# Editing an antibody Fv against a bacterial MIP18 family-like domain-containing protein

The binder covers a surface of this MIP18 family-like protein made mostly of loops, together with a helical stretch near the C-terminus. Acidic side chains lie there among prolines, leucines and aromatic rings.

Target sequence: MHEDPIDRAAAALEPDAEEEARKRRLEEVGRLGEKIIEQLRSVYDPEIPVNIYELGLVYKIDVEDDNTVVIDMTLTSPHCPVAESLPEEVAAKVRAIEGVKDCRVNIVWDPPWHPSMMTEEAQLELGLIY

Starting Fv: VH: QVQLQESGPGLVKPSETLSLTCTVSGFSDEYYSDHWVRQAPGKGLEWLGVINFEGDTNYNTPFTSRLTISVDTSKNQFSLKLSSVTAADTAVYYCAREDLRGNYHWGQGTLVTVSS VL: EIVLTQSPDFQSVTPKEKVTITCRASQSVRRLLHWYQQKPDQSPKLLIKHANMLVSGIPSRFSGSGSGTDFTLTINSLEAEDAATYYCQQGTLLSSTFGQGTKLEIK

The predicted pose of the binder on its target:
Amino acid sequence: MHEDPIDRAAAALEPDAEEEARKRRLEEVGRLGEKIIEQLRSVYDPEIPVNIYELGLVYKIDVEDDNTVVIDMTLTSPHCPVAESLPEEVAAKVRAIEGVKDCRVNIVWDPPWHPSMMTEEAQLELGLIY
Amino acid sequence: QVQLQESGPGLVKPSETLSLTCTVSGFSDEYYSDHWVRQAPGKGLEWLGVINFEGDTNYNTPFTSRLTISVDTSKNQFSLKLSSVTAADTAVYYCAREDLRGNYHWGQGTLVTVSS
Amino acid sequence: EIVLTQSPDFQSVTPKEKVTITCRASQSVRRLLHWYQQKPDQSPKLLIKHANMLVSGIPSRFSGSGSGTDFTLTINSLEAEDAATYYCQQGTLLSSTFGQGTKLEIK
Repeated sequence: MHEDPIDRAAAALEPDAEEEARKRRLEEVGRLGEKIIEQLRSVYDPEIPVNIYELGLVYKIDVEDDNTVVIDMTLTSPHCPVAESLPEEVAAKVRAIEGVKDCRVNIVWDPPWHPSMMTEEAQLELGLIY
Repeated sequence: QVQLQESGPGLVKPSETLSLTCTVSGFSDEYYSDHWVRQAPGKGLEWLGVINFEGDTNYNTPFTSRLTISVDTSKNQFSLKLSSVTAADTAVYYCAREDLRGNYHWGQGTLVTVSS
Repeated sequence: EIVLTQSPDFQSVTPKEKVTITCRASQSVRRLLHWYQQKPDQSPKLLIKHANMLVSGIPSRFSGSGSGTDFTLTINSLEAEDAATYYCQQGTLLSSTFGQGTKLEIK
């Protein structure tokens, strides 16, 4: 009775199930990230004709294991008149994404925002370069 | 709440240098541009030049040889010097600060008369 | 150099009517076009910024439209206090130009 090559086939058929789940999770997080960025591009300061994503106000987007989204963002100034309303709008739009459980938005000040964090197109739109 | 105030002599002799200072208060952003604009009696608005928050200047073409705009950040002031003035330089002179949001905050204007 | 040409230079209009003032740029200014009202012996007052954004405190009868080279200021239902000279302005943080002005009178 020959040894069945099952041991080698079992090792080959044992692709790390955790590795496959992690790959699928990374792909899911990537798709969610794209949808989150689309929502961020729909959010504007009421006085600035450029969306907050192109302004460079979003420092970090983190998707937790339960699909809770945590966004670290800043404002163009600590004295910004929309400091309370803008984070709420962001959170609401991200929560509306299918598959997102919840969204928390943190206002952070480090590093301080600088106009160079804007995309080149945003800088042109605001007249910072010409 | 943002206030700009022009100051300087209201009468300047021909061939001399017109010198004005604008004092800014109530402004808290780090990103802005400071403009000088004038209006001759009965005429339209004429942009003279600008200095931005980085100290970069740009002057309207007719004034490039005569105009200097400078800043004193410690006093929240920016200044205009226009050399070799003639009667054609008689105007109301305005300072203005443009913020990052596209708002312009204007001074009340000061009349400068060039006359002997 | 960018030249802004306003039309008309002068307009006499009846209260409650709609007024349209145009500004044409010699080359594209994207949306960096602003509208001002100026009354005699007063500083210019910003009405509209970035082509179509109404400034806080300005009555909603004022609106702006356009991009690139062709821009319009509209005053719906003109009020007596709207008699003034109107200017368009284009600019970056390092450059600016004004239109020649449009004088608006109430009849």

The structures and outcomes described here all come from computational prediction, and none has been measured. Numbering runs sequentially along each chain. Binder residues are marked VH or VL, and residues without a chain label belong to the target.

## Round 1: VH Y31F + VL L93W

VH Y31, in CDR-H1, lies against target W113, H114 and P115 and hydrogen bonds to the W113 backbone. VL L93, in CDR-L3, touches L128 and makes a backbone-to-backbone hydrogen bond with G127. Swap in VH Y31F + VL L93W and the Fv ends up a stronger binder in the prediction, becoming the current lead.

VH F31 keeps the packing without the hydrogen bond, VL W93 keeps both interactions, and VH L100 loses contact with L128. The hydroxyl seems dispensable and tryptophan may cover L128 better, but neither edit can be credited alone.

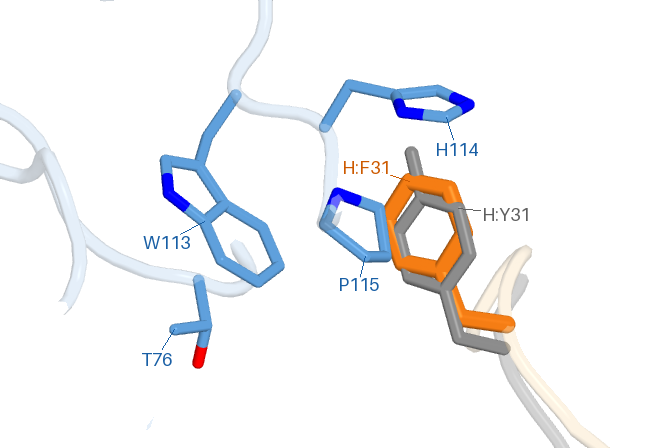
VH Y31F beside target T76, W113, H114 and P115, with the old side chain gray, the new one orange and target residues blue. Throughout, dashed lines are the polar contacts of just the one model drawn; some don't hold up in repeat predictions, and the text doesn't count them.

## Round 2: VH S28L + VH F31M

In CDR-H1, VH S28 touches target H79, while VH F31 rests on W113, H114 and P115. What this pair produces is weaker predicted binding than the current lead's.

Both replacements keep the same partners, so the contacts do not explain the loss. Flexible methionine may fit this ring-rich patch less well than phenylalanine, or leucine may be too bulky beside H79.

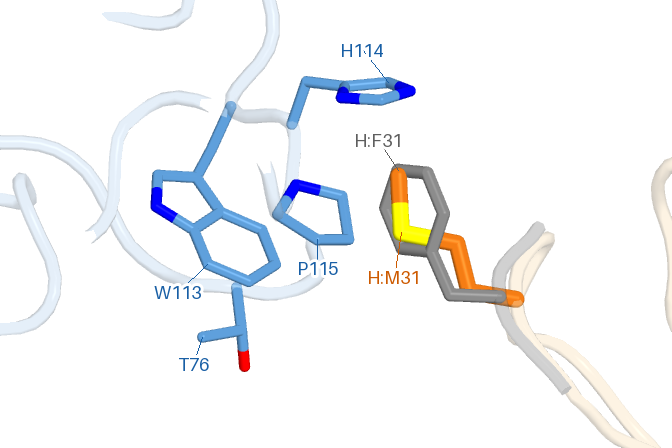
VH F31M with target T76, W113, H114 and P115.

## Round 3: VH N58G + VH R101V

VH N58, in CDR-H2, grazes target Y130, and VH R101, in CDR-H3, lies against E47, I48 and P81. The edited form is predicted to grip the target less tightly than the current lead.

VH G58 has no lasting contact, and VH V101 keeps E47 and I48 but not P81. Shorter reach, lost positive charge beside an acidic loop, or a looser CDR-H2 could each contribute.

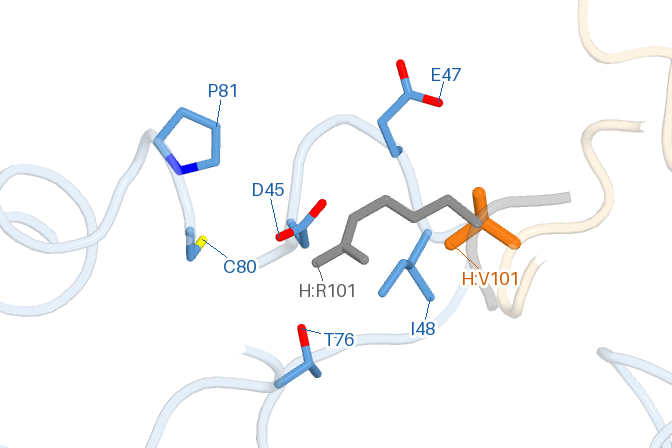
VH R101V with target D45, E47, I48, T76, C80 and P81.

## Round 4: VL L32N

VL L32, in CDR-L1, sits against target L126 and G127. The computed outcome of VL L32N is a loss of binding relative to the current lead.

Asparagine keeps L126, loses G127 and hydrogen bonds to the E125 backbone, while VL R31 gains a bond to the P49 backbone. These bonds apparently fail to repay the cost of burying a polar amide in place of leucine.

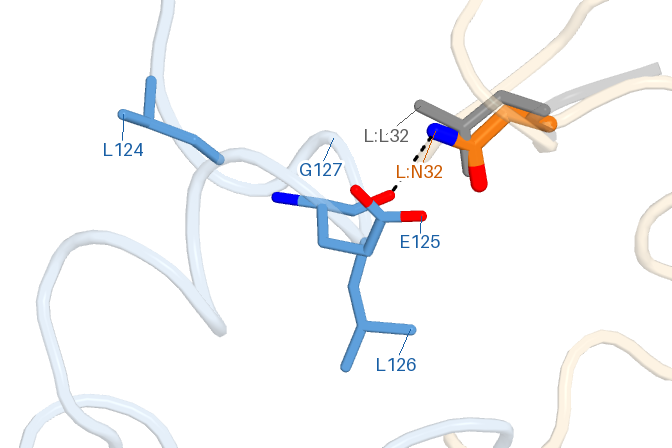
VL L32N with target L124, E125, L126 and G127.

## Round 5: VL L32T + VL L94Y

VL L32 covers target L126 and G127. VL L94, in CDR-L3, contacts I129 and Y130, bonding to the latter through its backbone. With this variant, binding is expected to stay about level with the current lead, which is kept.

VL T32 only brushes E125, L126 and G127, whereas VL Y94 spreads from G127 to Y130 without the hydrogen bond. VL M53 picks up I48. Broader aromatic packing may offset what threonine gives up.

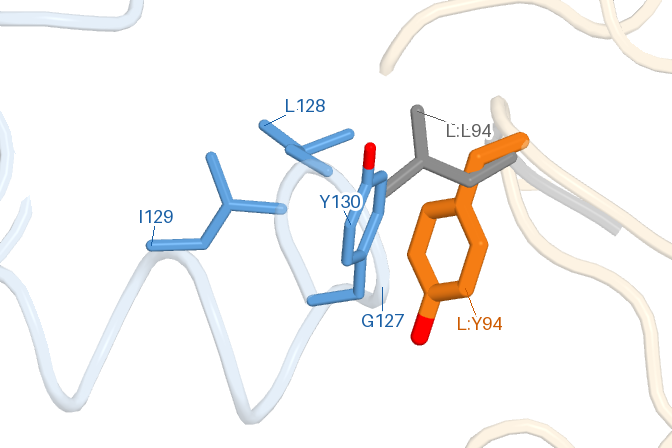
VL L94Y with target G127, L128, I129 and Y130.

## Round 6: VH F31W + VL R30H + VL L94D

VH F31 rests on target W113, H114 and P115, VL R30 in CDR-L1 forms salt bridges with E121 and E125, and VL L94 meets I129 and Y130. Swap in all three edits and the modelled Fv ends up a weaker binder than the current lead.

VH W31 keeps its partners, but VL H30 loses both salt bridges and VL D94 retains only packing against Y130. The lost bridges are a plausible cause, though no edit is tested separately.

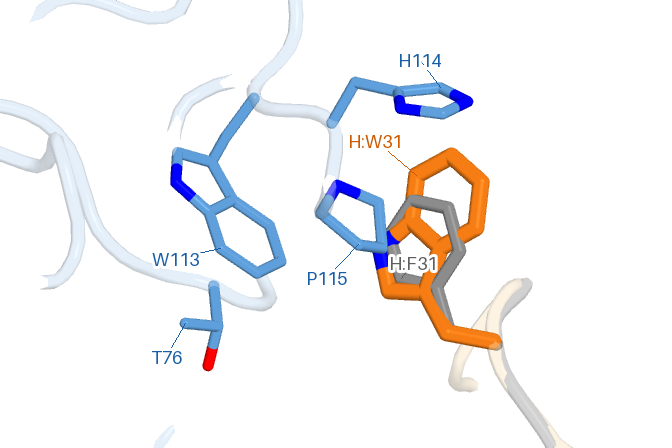
VH F31W with target T76, W113, H114 and P115.

## Round 7: VH R101I + VL L94V

VH R101 contacts target E47, I48 and P81, and VL L94 contacts I129 and Y130. What these edits produce is essentially unaltered predicted binding, so the current lead stays.

VH I101 keeps only I48, and VL V94 only Y130. The VL K49 salt bridge to E47 and the VH D29 bond to S77 disappear, and VH L100 moves from T76 to I48. Meanwhile VH F53 and VH E54 engage H114, which may compensate.

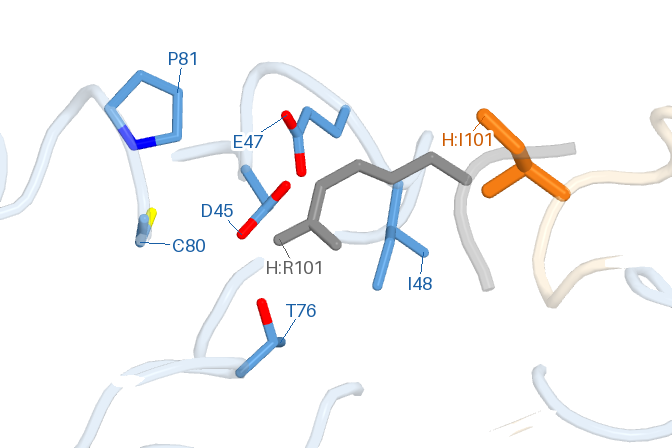
VH R101I with target D45, E47, I48, T76, C80 and P81.

## Round 8: VH F53T + VL M53Y

VH F53, in CDR-H2, skims target H114, while VL M53, in CDR-L2, lies on E47 and P49. This form of the binder grips the target less tightly than the current lead in the prediction.

VH T53 makes no stable contact, and VL Y53 trades P49 for P46 while keeping E47. Either the missing VH ring or the shifted VL packing could be responsible.

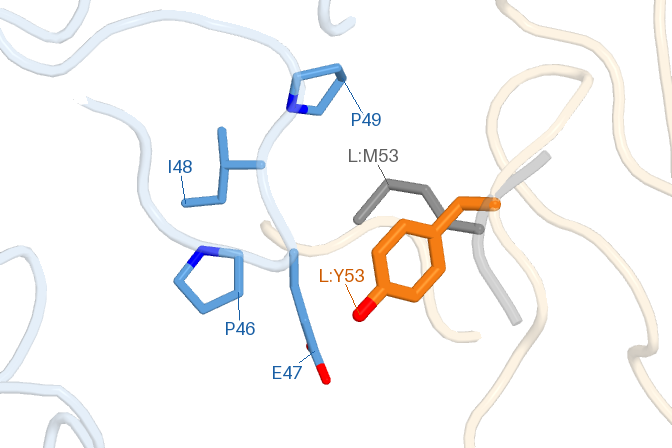
VL M53Y with target P46, E47, I48 and P49.

## Round 9: VH D29L

VH D29, in CDR-H1, hydrogen bonds to target S77. The predicted outcome of VH D29L is no real change in binding, and the edit is not carried forward.

Leucine cannot make that bond and scarcely reaches S77, suggesting that the bond contributes little.

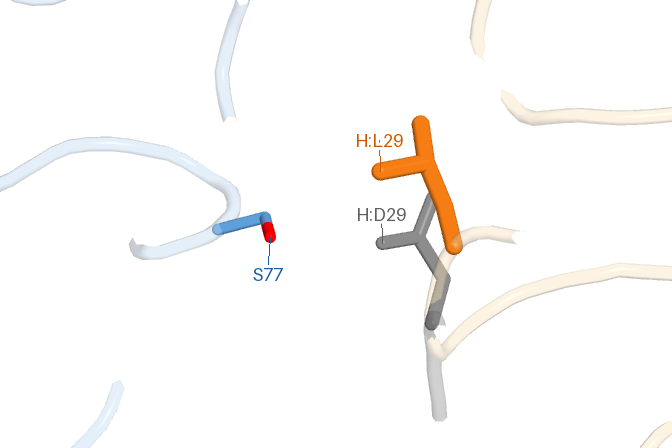
VH D29L with target S77.

## Round 10: VL M53F

VL M53 rests against target E47 and P49. With phenylalanine there, binding is expected to stay roughly level with the current lead, which keeps methionine.

The ring meets P46 and E47, as tyrosine does. That shift therefore seems tolerable, pointing to VH F53T or the tyrosine hydroxyl as the cost in round 8.

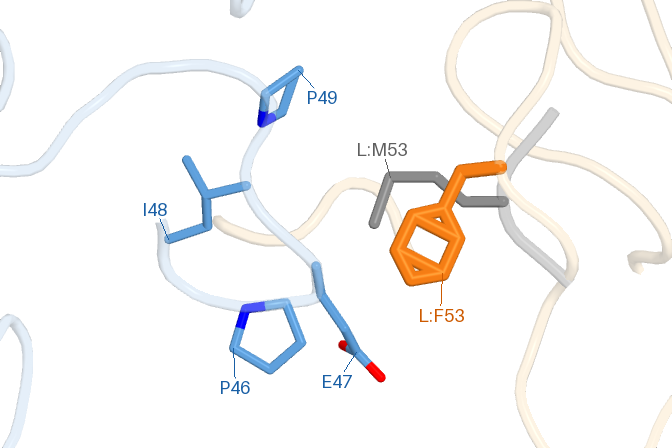
VL M53F with target P46, E47, I48 and P49.

## Round 11: VH F27Y + VH N52D + VL T92Y

VH F27 in CDR-H1 and VH N52 in CDR-H2 have no consistent target partner, while VL T92 in CDR-L3 touches G127. Swap in these three and the Fv ends up a stronger predicted binder, taking over as the current lead.

VL Y92 reaches both G127 and Y130, and neither edited VH residue gains a firm contact in this comparison. VL L94 stops packing against Y130, and VH L100 leaves T76. Contact between the two tyrosines may explain the gain, although the VH edits could share in it.

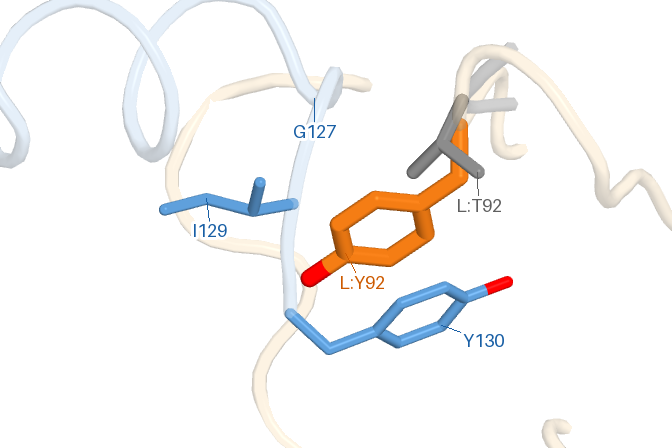
VL T92Y with target G127, I129 and Y130.

## Round 12: VH E98N

VH E98, in CDR-H3, makes no sustained contact with the target. What VH E98N produces is tighter computed binding, and this variant becomes the current lead.

Asparagine also stays off the target, so direct contacts offer no explanation. Removing a negative charge may ease repulsion from the acidic surface or help the loop settle.

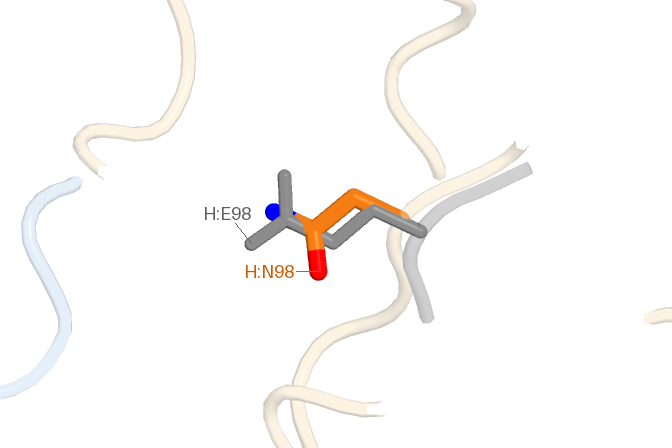
VH E98N, with no target residue close enough to be drawn.

## Round 13: VH L100I

In the current lead, VH L100 of CDR-H3 contacts target W113 and L128. The VH L100I form is predicted to grip the target about as tightly, and leucine stays.

Isoleucine keeps L128 and exchanges W113 for P115, while VL K49 gains a hydrogen bond to the E47 backbone. This nonpolar patch seems to accept either isomer.

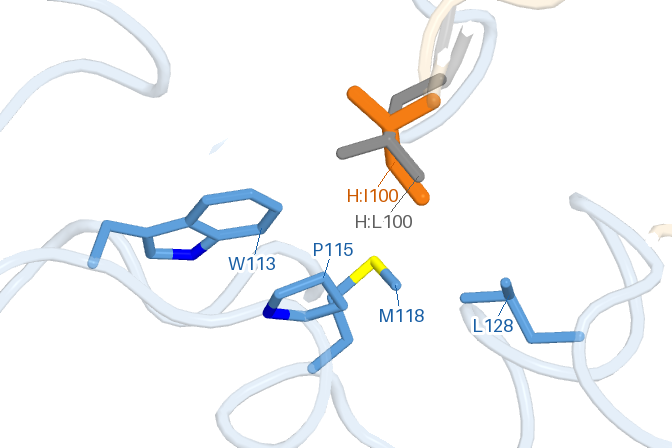
VH L100I with target W113, P115, M118 and L128.

## Round 14: VL Y92I

VL Y92 lies against target G127 and Y130. The modelled outcome of VL Y92I is no real change in binding, leaving the current lead in place.

Isoleucine holds only Y130, which also gains packing from VL I2 and a hydrogen bond from VL Q27. Covering Y130 may matter more than doing so with a ring.

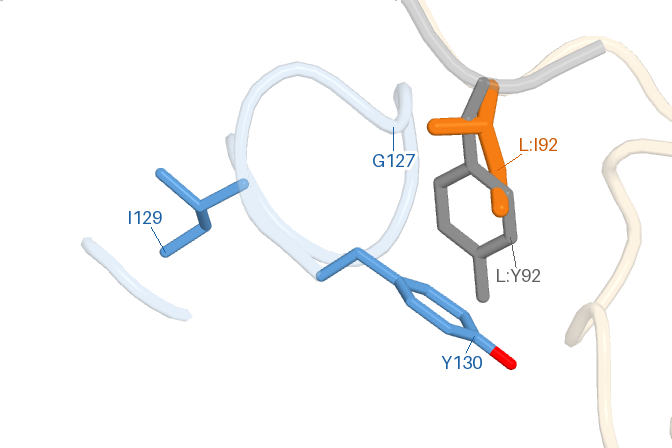
VL Y92I with target G127, I129 and Y130.

## Round 15: VH E54L

VH E54, in CDR-H2, lightly touches target H114. With leucine in its place, binding is expected to decrease relative to the current lead.

VH L54 has no persistent target contact. So faint a lost contact hardly explains the result, though glutamate may offer a polar attraction to H114 or better suit a solvated position.

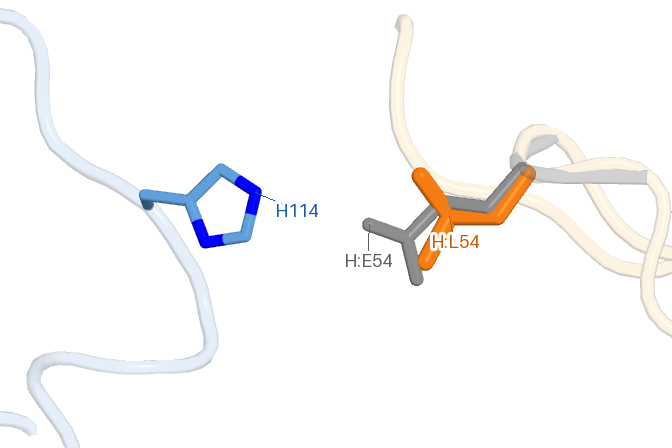
VH E54L with target H114.

## The final design: VH F27Y + Y31F + N52D + E98N and VL T92Y + L93W

The best design is the lead from round 12, which carries the edits of rounds 1, 11 and 12. Its predicted binding is far better than that of the starting Fv, with moderate confidence in the modelled interface.

Final Fv: VH: QVQLQESGPGLVKPSETLSLTCTVSGYSDEFYSDHWVRQAPGKGLEWLGVIDFEGDTNYNTPFTSRLTISVDTSKNQFSLKLSSVTAADTAVYYCARNDLRGNYHWGQGTLVTVSS VL: EIVLTQSPDFQSVTPKEKVTITCRASQSVRRLLHWYQQKPDQSPKLLIKHANMLVSGIPSRFSGSGSGTDFTLTINSLEAEDAATYYCQQGYWLSSTFGQGTKLEIK

In the final model, VH Y27 hydrogen bonds to target S77 and touches H79. These contacts are not steady in round 11, so they deserve caution.

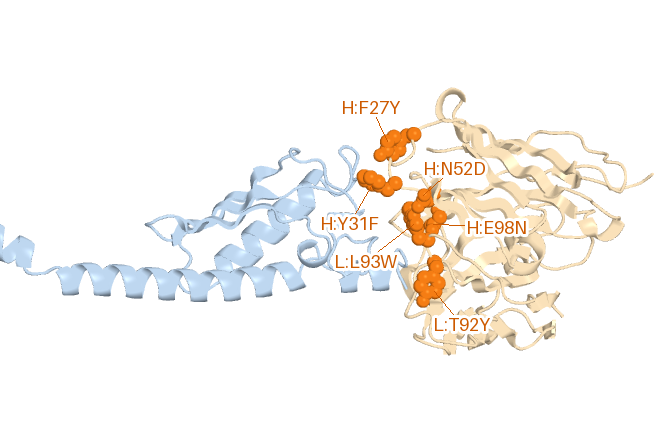
The final complex, with the target pale blue, the binder pale orange and side chains that differ from the start as orange spheres.

## What this target wants from a binder

The predictions favor nonpolar bulk over the target's C-terminal region. That means phenylalanine at VH 31 against W113, H114 and P115, leucine or isoleucine at VH 100 against L128, and leucine at VL 32 against L126 and G127. In CDR-L3, tyrosine or isoleucine at VL 92 covers Y130, while VL W93 meets L128 and pairs its backbone with G127.

Around this packing, the favored design sets positive charges against the target's acids. VL R30 pairs with E121 and E125, VL K49 with E47, and VH R101 with D45 and E47, although one variant holds level without the latter two residues' salt bridges. Neutral asparagine is preferred to glutamate at VH 98, but removing acids is no general rule: VH D29L changes little and VH E54L lowers predicted binding.

The clearest edits to avoid are VL L32N and VH E54L. Evidence from combined edits also argues, less firmly, against losing VL R30, shrinking VH F53, or placing methionine or tryptophan at VH 31. Overall, the predictions favor well-fitted packing and matched charges over simply adding hydrogen bonds.